User: The target is a helix-turn-helix transcriptional regulator from an unclassified Cenarchaeum: MSRSISLLQLLKYDTTQKILVALADAESRALLLATIKDEKSAAELSEELHIPLSSVYKKLSTLVDLALMEVTRIDVEPRGRKKFKLYKSRIAKAEIRIEGSKPETILELAPN

The starting minibinder has 63 residues: MIFTLDFAGEDGIPLIVIDDDGKEHILSMKKDSDKVTRVLEILIRHNKAGPTDVEAKVLAVPN

Backbone model:
Amino acid sequence: MSRSISLLQLLKYDTTQKILVALADAESRALLLATIKDEKSAAELSEELHIPLSSVYKKLSTLVDLALMEVTRIDVEPRGRKKFKLYKSRIAKAEIRIEGSKPETILELAPN
Amino acid sequence: MIFTLDFAGEDGIPLIVIDDDGKEHILSMKKDSDKVTRVLEILIRHNKAGPTDVEAKVLAVPN
């Protein structure tokens, strides 16, 4: 993070679109929901959510890059010195605001 | 117009949509995942096609 304010301005706009794309992915939303209260490993998330482990790693990497998820701890297996990461959601809410143009009505109510 | 995804909600992540009449509509991410996806896809298209004033505001999870 050696870049100045102009890079932050570019990241703000680009990050908004990337956050929308990430939140549109149902598996990524499930990852955030599953880690809001408790940190979990990728293996735990793969098993709990029935998502292939390779997909979990890819999506967790994207969410961490966007600062929506964080690595809270790196544990070591007792015998092998192998490291594994625990992940937790950084966000409680994502607020999306539409201003300046003709608003589009995008309501679809769930039947319940 | 404001759209809010609440990841700390007890019965899943609600999407709160305020329509043009000011009426709130709440979707559950657990029960309505396909509909939440479609709403977000519409927002993505709106963000690409129209003015780029859409801003995602991220709030930290309380400790």

Where do they meet?

Advisor: The binder's first strand pairs with the target strand from Ala92 to Ile98, while its first helix lies against a helical target surface that includes Leu20, Ala24 and Arg29. All structures and outcomes here are computed predictions, not measurements.

User: What happens on mutating binder aspartate 6 to serine and leucine 43 to isoleucine?

Advisor: Asp6 touches target Lys93, and Leu43 rests on target Ile96, Ile98 and Ile106. Predicted binding is reduced. The model cannot place this variant reliably, so contacts offer no explanation.

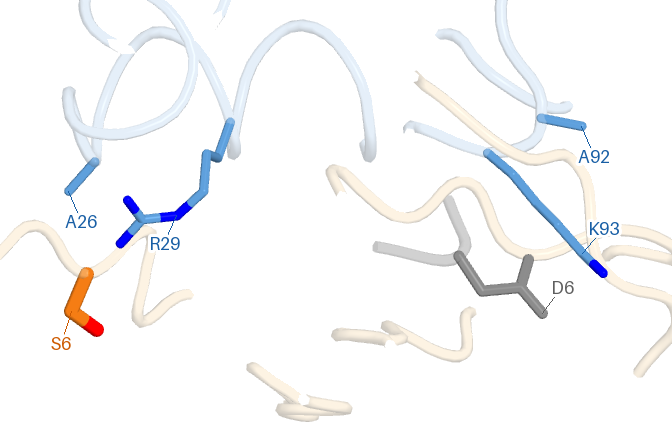
Aspartate 6 to serine, overlaid on the earlier pose, with the old side chain gray, the new orange, and target Ala26, Arg29, Ala92 and Lys93 blue. Each close-up shows one of several predicted models, with close polar atoms joined by dashes; the text goes by what most predictions agree on, which may be fewer bonds.

User: And aspartate 6 to phenylalanine with valine 58 to methionine?

Advisor: Asp6 meets target Lys93; Val58 meets target Leu68 and Ile91. The calculation disfavors the pair. Both replacements are larger, but without a dependable pose, crowding is only a guess.

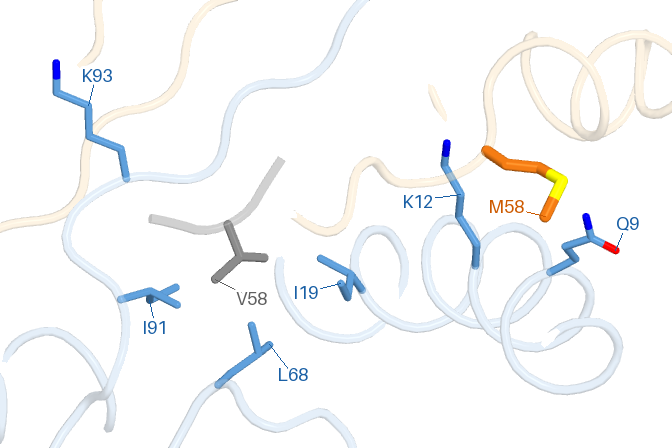
Valine 58 to methionine, overlaid on the earlier pose near target Leu68 and Ile91.

User: What about aspartate 32 to serine and aspartate 53 to leucine?

Advisor: Both sit in loops, Asp32 without a lasting partner and Asp53 grazing target Arg97 and Glu99. This design is less likely to bind, by the model. Two negative charges disappear, but the placement is uncertain and the cause unclear.

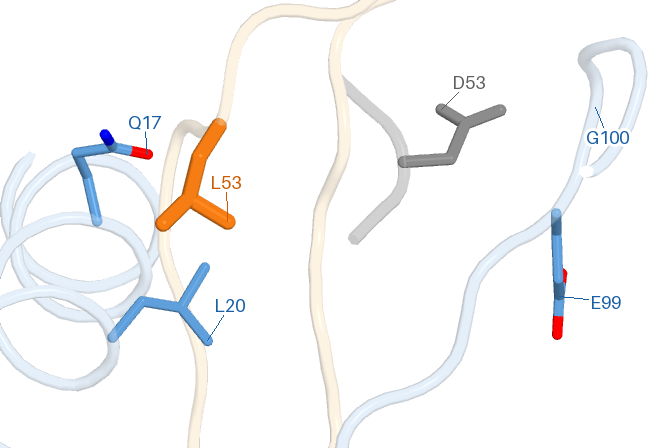
Aspartate 53 to leucine, overlaid on the earlier pose near target Glu99 and Gly100.

User: Leucine 40 to arginine, with valine 61 to leucine?

Advisor: Helical Leu40 covers target Leu23 and Ala24, while loop residue Val61 lies against target Ile36 and Arg90 to Ala92. The pair is predicted to destabilize the complex. No trustworthy pose emerges, though a charge on that nonpolar patch could be costly.

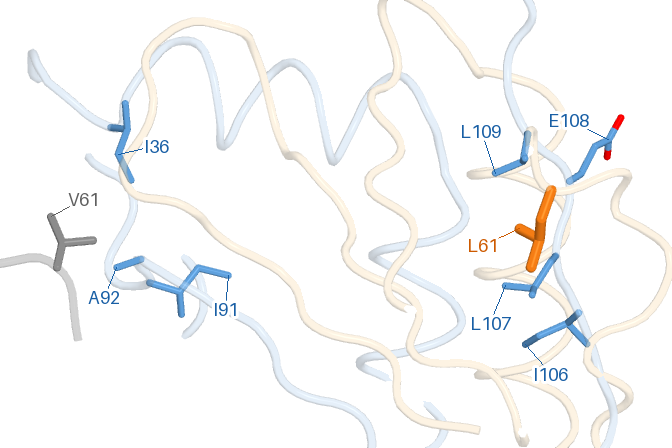
Valine 61 to leucine, overlaid on the earlier pose near target Ile36, Ile91 and Ala92.

User: How about phenylalanine 3 to valine and threonine 52 to proline?

Advisor: Strand residue Phe3 contacts target Ile96, Ile98 and Ile106; loop residue Thr52 brushes target Tyr13. The modelled interface improves greatly, and this replaces the start as the working design. Val3 keeps the backbone hydrogen bond and packing with target Ile96, Pro52 remains peripheral, and binder Met1 gains packing on target Ile98, Lys102 and Leu107. Valine suits strands and proline may stiffen the loop, so either could be responsible.

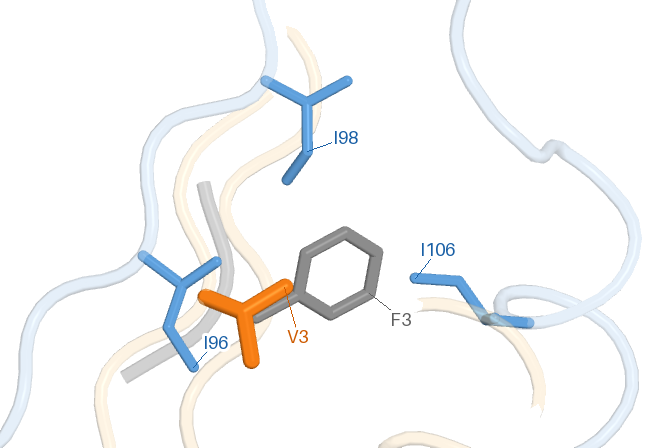
Phenylalanine 3 to valine, with target Ile96, Ile98 and Ile106.

User: From there, histidine 46 to arginine and valine 61 to tyrosine?

Advisor: His46 hydrogen-bonds to the backbone of target Ser101 and touches Lys102 and Pro103; Val61 pairs with the backbone of target Arg90. Predicted binding is sharply reduced. Arg46 lies against target Ile98 instead, and Tyr61 has no lasting contact. Losing histidine's hold on the target loop may contribute.

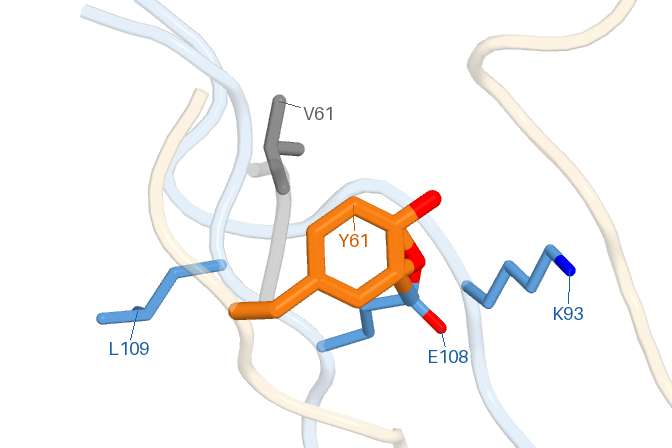
Valine 61 to tyrosine near target Lys93, Glu108 and Leu109, with the old binder overlaid on the new pose.

User: Isoleucine 13 to proline and valine 61 to methionine?

Advisor: Loop residue Ile13 currently has no stable partner, while Val61 lies along target Arg90 to Ala92. The pair is predicted to stabilize the complex and joins the working design. The binder shifts: its Pro13 and Met29 meet target Leu33, and its His46 gains contacts with target Ile98 and the Lys102 backbone. Met61 disengages, suggesting that contact there is dispensable. Covering the nonpolar Leu33 may help, although neither mutation is tested alone.

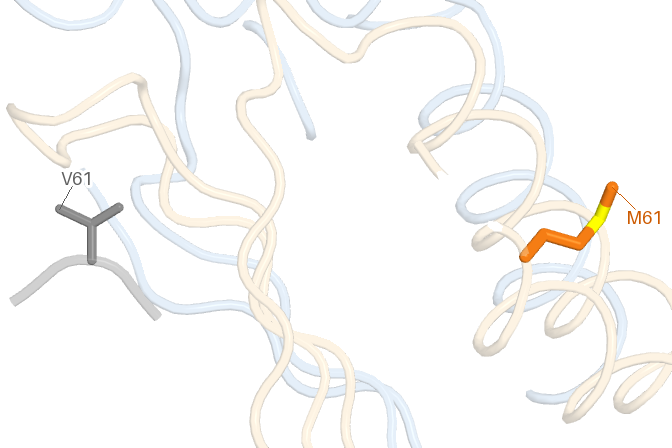
Valine 61 to methionine, with the old binder overlaid on the new pose and no target residue near enough to draw.

User: What of isoleucine 44 to valine and proline 51 to aspartate?

Advisor: Ile44 rests on target Leu20 and Val21, and Pro51 on target Gly100. Predicted binding is essentially unchanged, so the working design stays. Val44 keeps both partners and adds a backbone hydrogen bond to target Gln17, while Asp51 loses contact. A smaller branched side chain seems sufficient at 44.

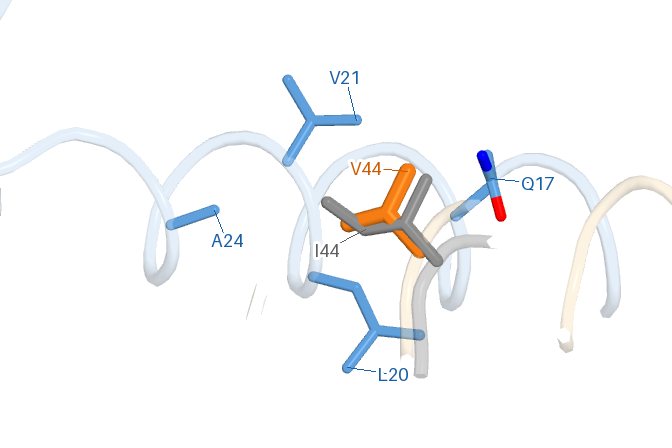
Isoleucine 44 to valine, with target Gln17, Leu20 and Val21.

User: Phenylalanine 7 to methionine and leucine 43 to methionine?

Advisor: Phe7, just past the strand, nestles among target Leu23, Leu32, Leu33, Ile36, Ile91 and Ala92. Leu43 bridges target Leu20, Ile96 and Ile98. The modelled interface deteriorates badly. Met43 retains those partners, but Met7 holds none, suggesting that the hydrophobic pocket prefers a broad, rigid ring to a flexible chain.

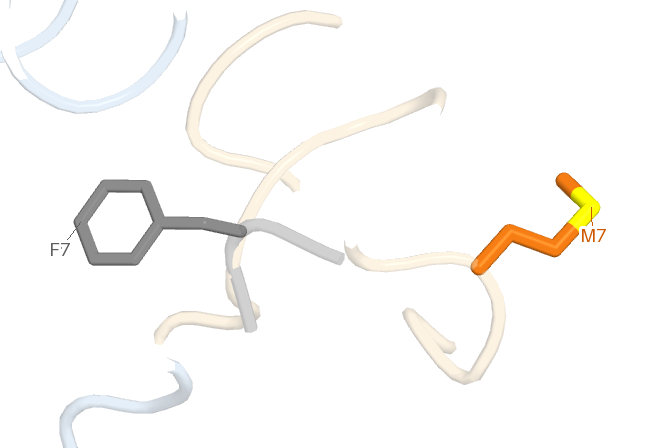
Phenylalanine 7 to methionine, with the old binder overlaid on the new pose and no target residue within drawing range.

User: Methionine 1 to valine and isoleucine 2 to tyrosine?

Advisor: Met1 pairs with and leans on target Ile98; Ile2 touches target Glu95 and Arg97. The calculation strongly disfavors this design. Val1 keeps its contacts, but Tyr2 loses Glu95, and binder His46 loses hydrogen bonds to target Lys102 and Thr105 as the pose shifts. Changes at the strand's tip may unsettle the helix.

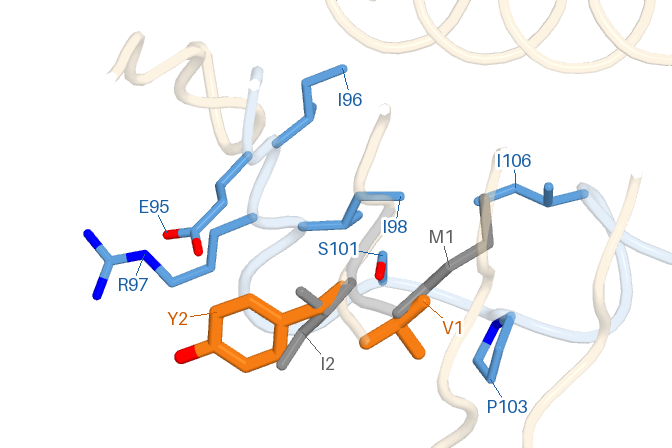
Methionine 1 to valine and isoleucine 2 to tyrosine, with target Glu95, Arg97 and Ile98.

User: And isoleucine 2 to valine with threonine 37 to glutamine?

Advisor: Ile2 spans target Glu95 and Arg97, while helical Thr37 hydrogen-bonds to target Arg29 and the Ala24 backbone. Predicted binding drops. Val2 keeps both partners, but the pose shifts and Gln37 makes neither bond, perhaps because its polar group reaches too far.

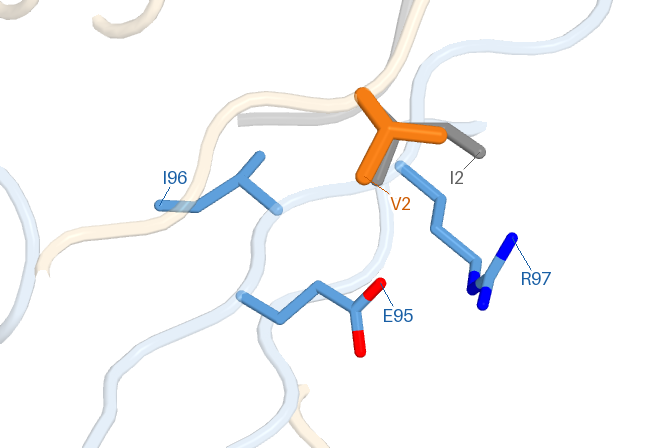
Isoleucine 2 to valine, with target Glu95, Ile96 and Arg97.

User: Aspartate 6 to glutamate and threonine 37 to tyrosine?

Advisor: Asp6 leans on target Lys93, and Thr37 links target Ala24 and Arg29. By the model, this design is far less likely to bind. Both new side chains merely skim the target, and binder Ala8 loses its backbone pairing with target Ala92. Tyrosine may be too bulky here, though glutamate could share the blame.

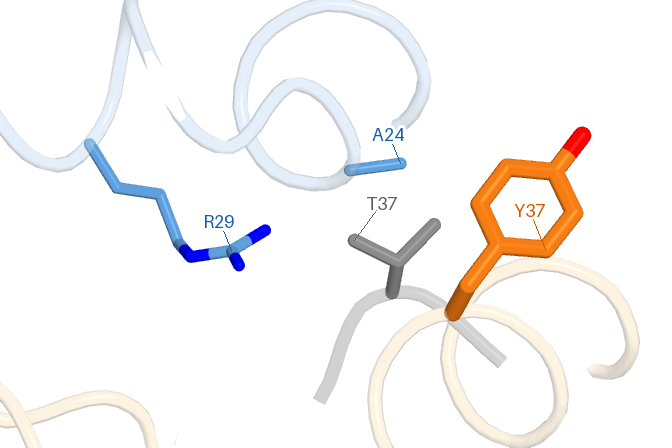
Threonine 37 to tyrosine, with target Ala24 and Arg29.

User: What about lysine 30 to glutamate and asparagine 47 to histidine?

Advisor: Lys30 grazes target Leu33; Asn47 hydrogen-bonds to target Gln17 and contacts Tyr13 and Thr105. The modelled interface deteriorates. Glu30 makes no lasting contact, and His47 adds packing on target Thr16 and Leu20 but loses the Gln17 bond. Extra packing may not repay that polar interaction, or the charge reversal may hurt.

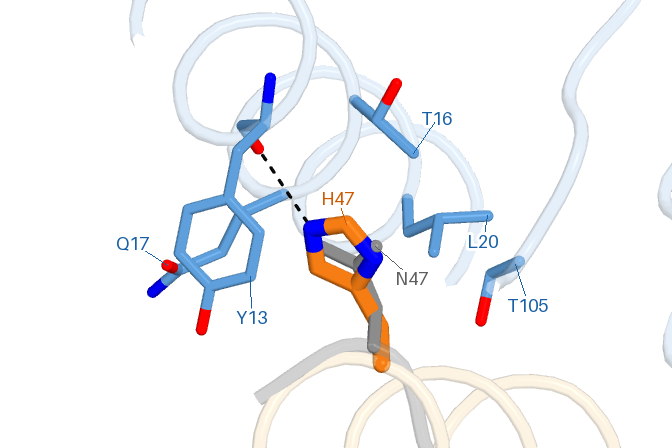
Asparagine 47 to histidine, with target Tyr13, Gln17 and Thr105.

User: Isoleucine 2 to phenylalanine, with threonine 37 to glutamine?

Advisor: Ile2 lies across target Glu95 and Arg97; Thr37 bonds to target Ala24 and Arg29. These mutations are predicted to destabilize the complex. The binder shifts, Phe2 retains only Arg97, and Gln37 again lacks both bonds. That suggests a role for threonine, without isolating it.

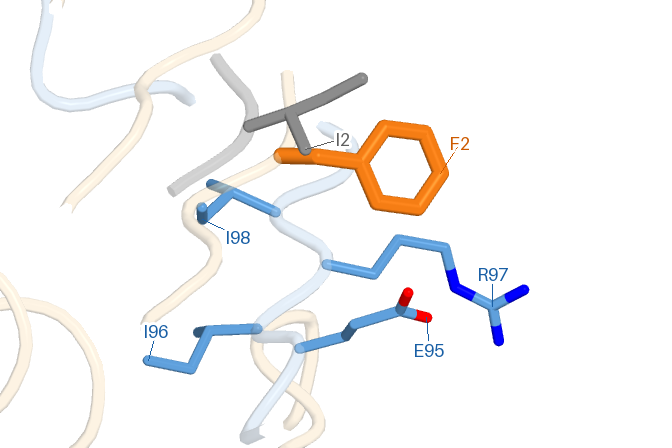
Isoleucine 2 to phenylalanine, with target Glu95 and Arg97.

User: Leucine 5 to lysine and proline 13 to alanine?

Advisor: Leu5 pairs with the backbone of target Ala94, and Pro13 touches target Leu33. Predicted binding is greatly reduced. The binder adopts a different pose, with Lys5 disengaged and Ala13 on target Ile91. A charge in this strand position may disrupt pairing, and losing proline may loosen the loop.

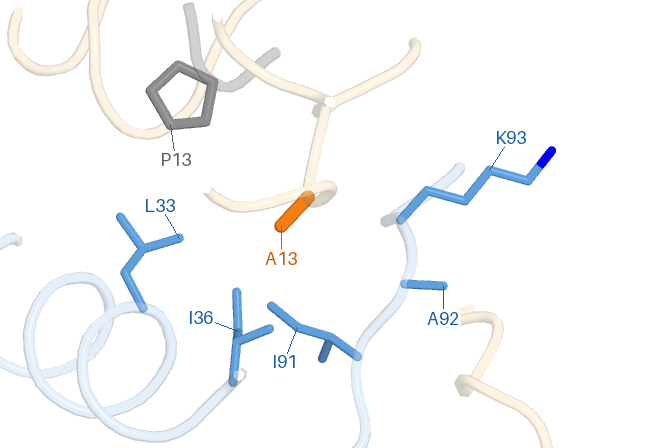
Proline 13 to alanine near target Leu33 and Ile91, with the old binder overlaid on the new pose.

User: Isoleucine 44 to valine and lysine 48 to glutamate?

Advisor: Ile44 covers target Leu20 and Val21; the Lys48 backbone bonds to target Tyr13. The calculation has no clear preference, and neither mutation is kept. Val44 preserves the packing and Glu48 the bond, and both backbones bond to target Gln17. Position 48 probably tolerates charge reversal because it interacts through its backbone.

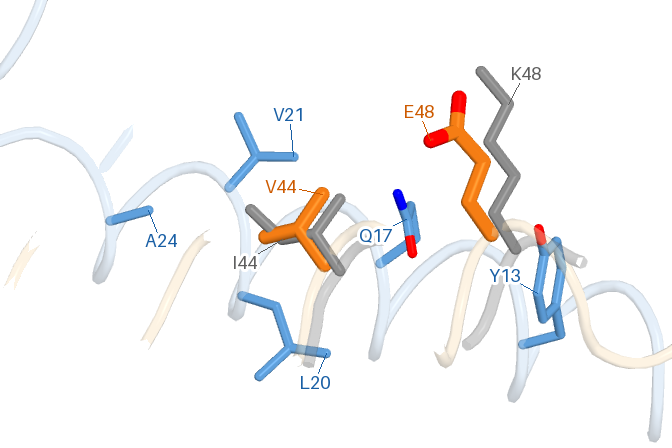
Isoleucine 44 to valine and lysine 48 to glutamate, with target Tyr13, Gln17, Leu20 and Val21.

User: Leucine 40 to isoleucine and isoleucine 44 to valine?

Advisor: Leu40 sits on target Leu23 and Ala24, and Ile44 on target Leu20 and Val21. Predicted binding stays about level, leaving the working design in place. Both replacements keep those partners, suggesting that this surface accepts similar aliphatic shapes.

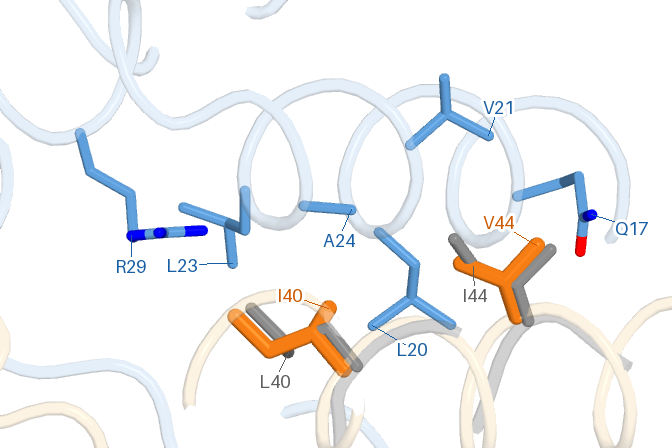
Leucine 40 to isoleucine and isoleucine 44 to valine, with target Leu20, Val21, Leu23 and Ala24.

User: Which design is best overall?

Advisor: The calculation favors the working design, by a wide margin over the start: MIVTLDFAGEDGPPLIVIDDDGKEHILSMKKDSDKVTRVLEILIRHNKAGPPDVEAKVLAMPN

It carries phenylalanine 3 to valine, isoleucine 13 to proline, threonine 52 to proline and valine 61 to methionine. Its interface is confidently predicted, though real binding is unknown.

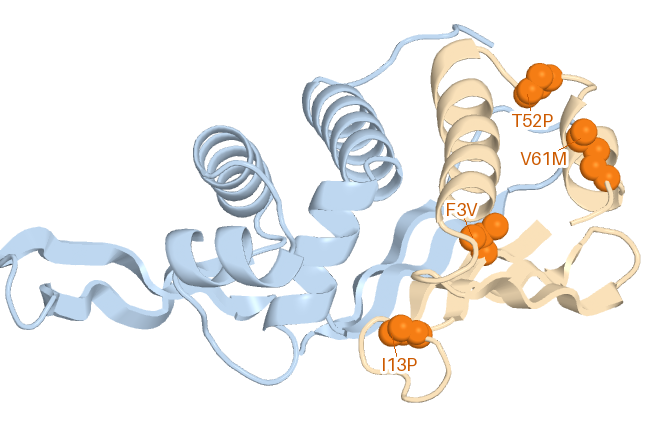
The final complex, with the target pale blue, the binder pale orange and side chains differing from the start as orange spheres.

User: What does this target want from a binder?

Advisor: The predictions favor a binder strand paired along target Ala92 to Ile98, with aliphatic side chains at binder positions 2, 3 and 5, methionine at 1, and an aromatic ring at 7 filling the hydrophobic pocket. Nearby, binder Pro13 covers target Leu33.

On the binder helix, they favor nonpolar residues at 40, 43 and 44, with leeway at 40 and 44. Around these sit hydrogen-bonding side chains: Thr37 for target Ala24 and Arg29, His46 for target Lys102 and Thr105, and Asn47 for target Gln17. Binder position 48 accepts either charge, and 61 need not touch the target.

Because the mutations come in pairs, single-position preferences are inferences. With that caution, the predictions favor avoiding positive charge at 5 or 40, aromatic rings at 2, a flexible chain at 7, and larger replacements that break the hydrogen bonds at 37, 46 and 47.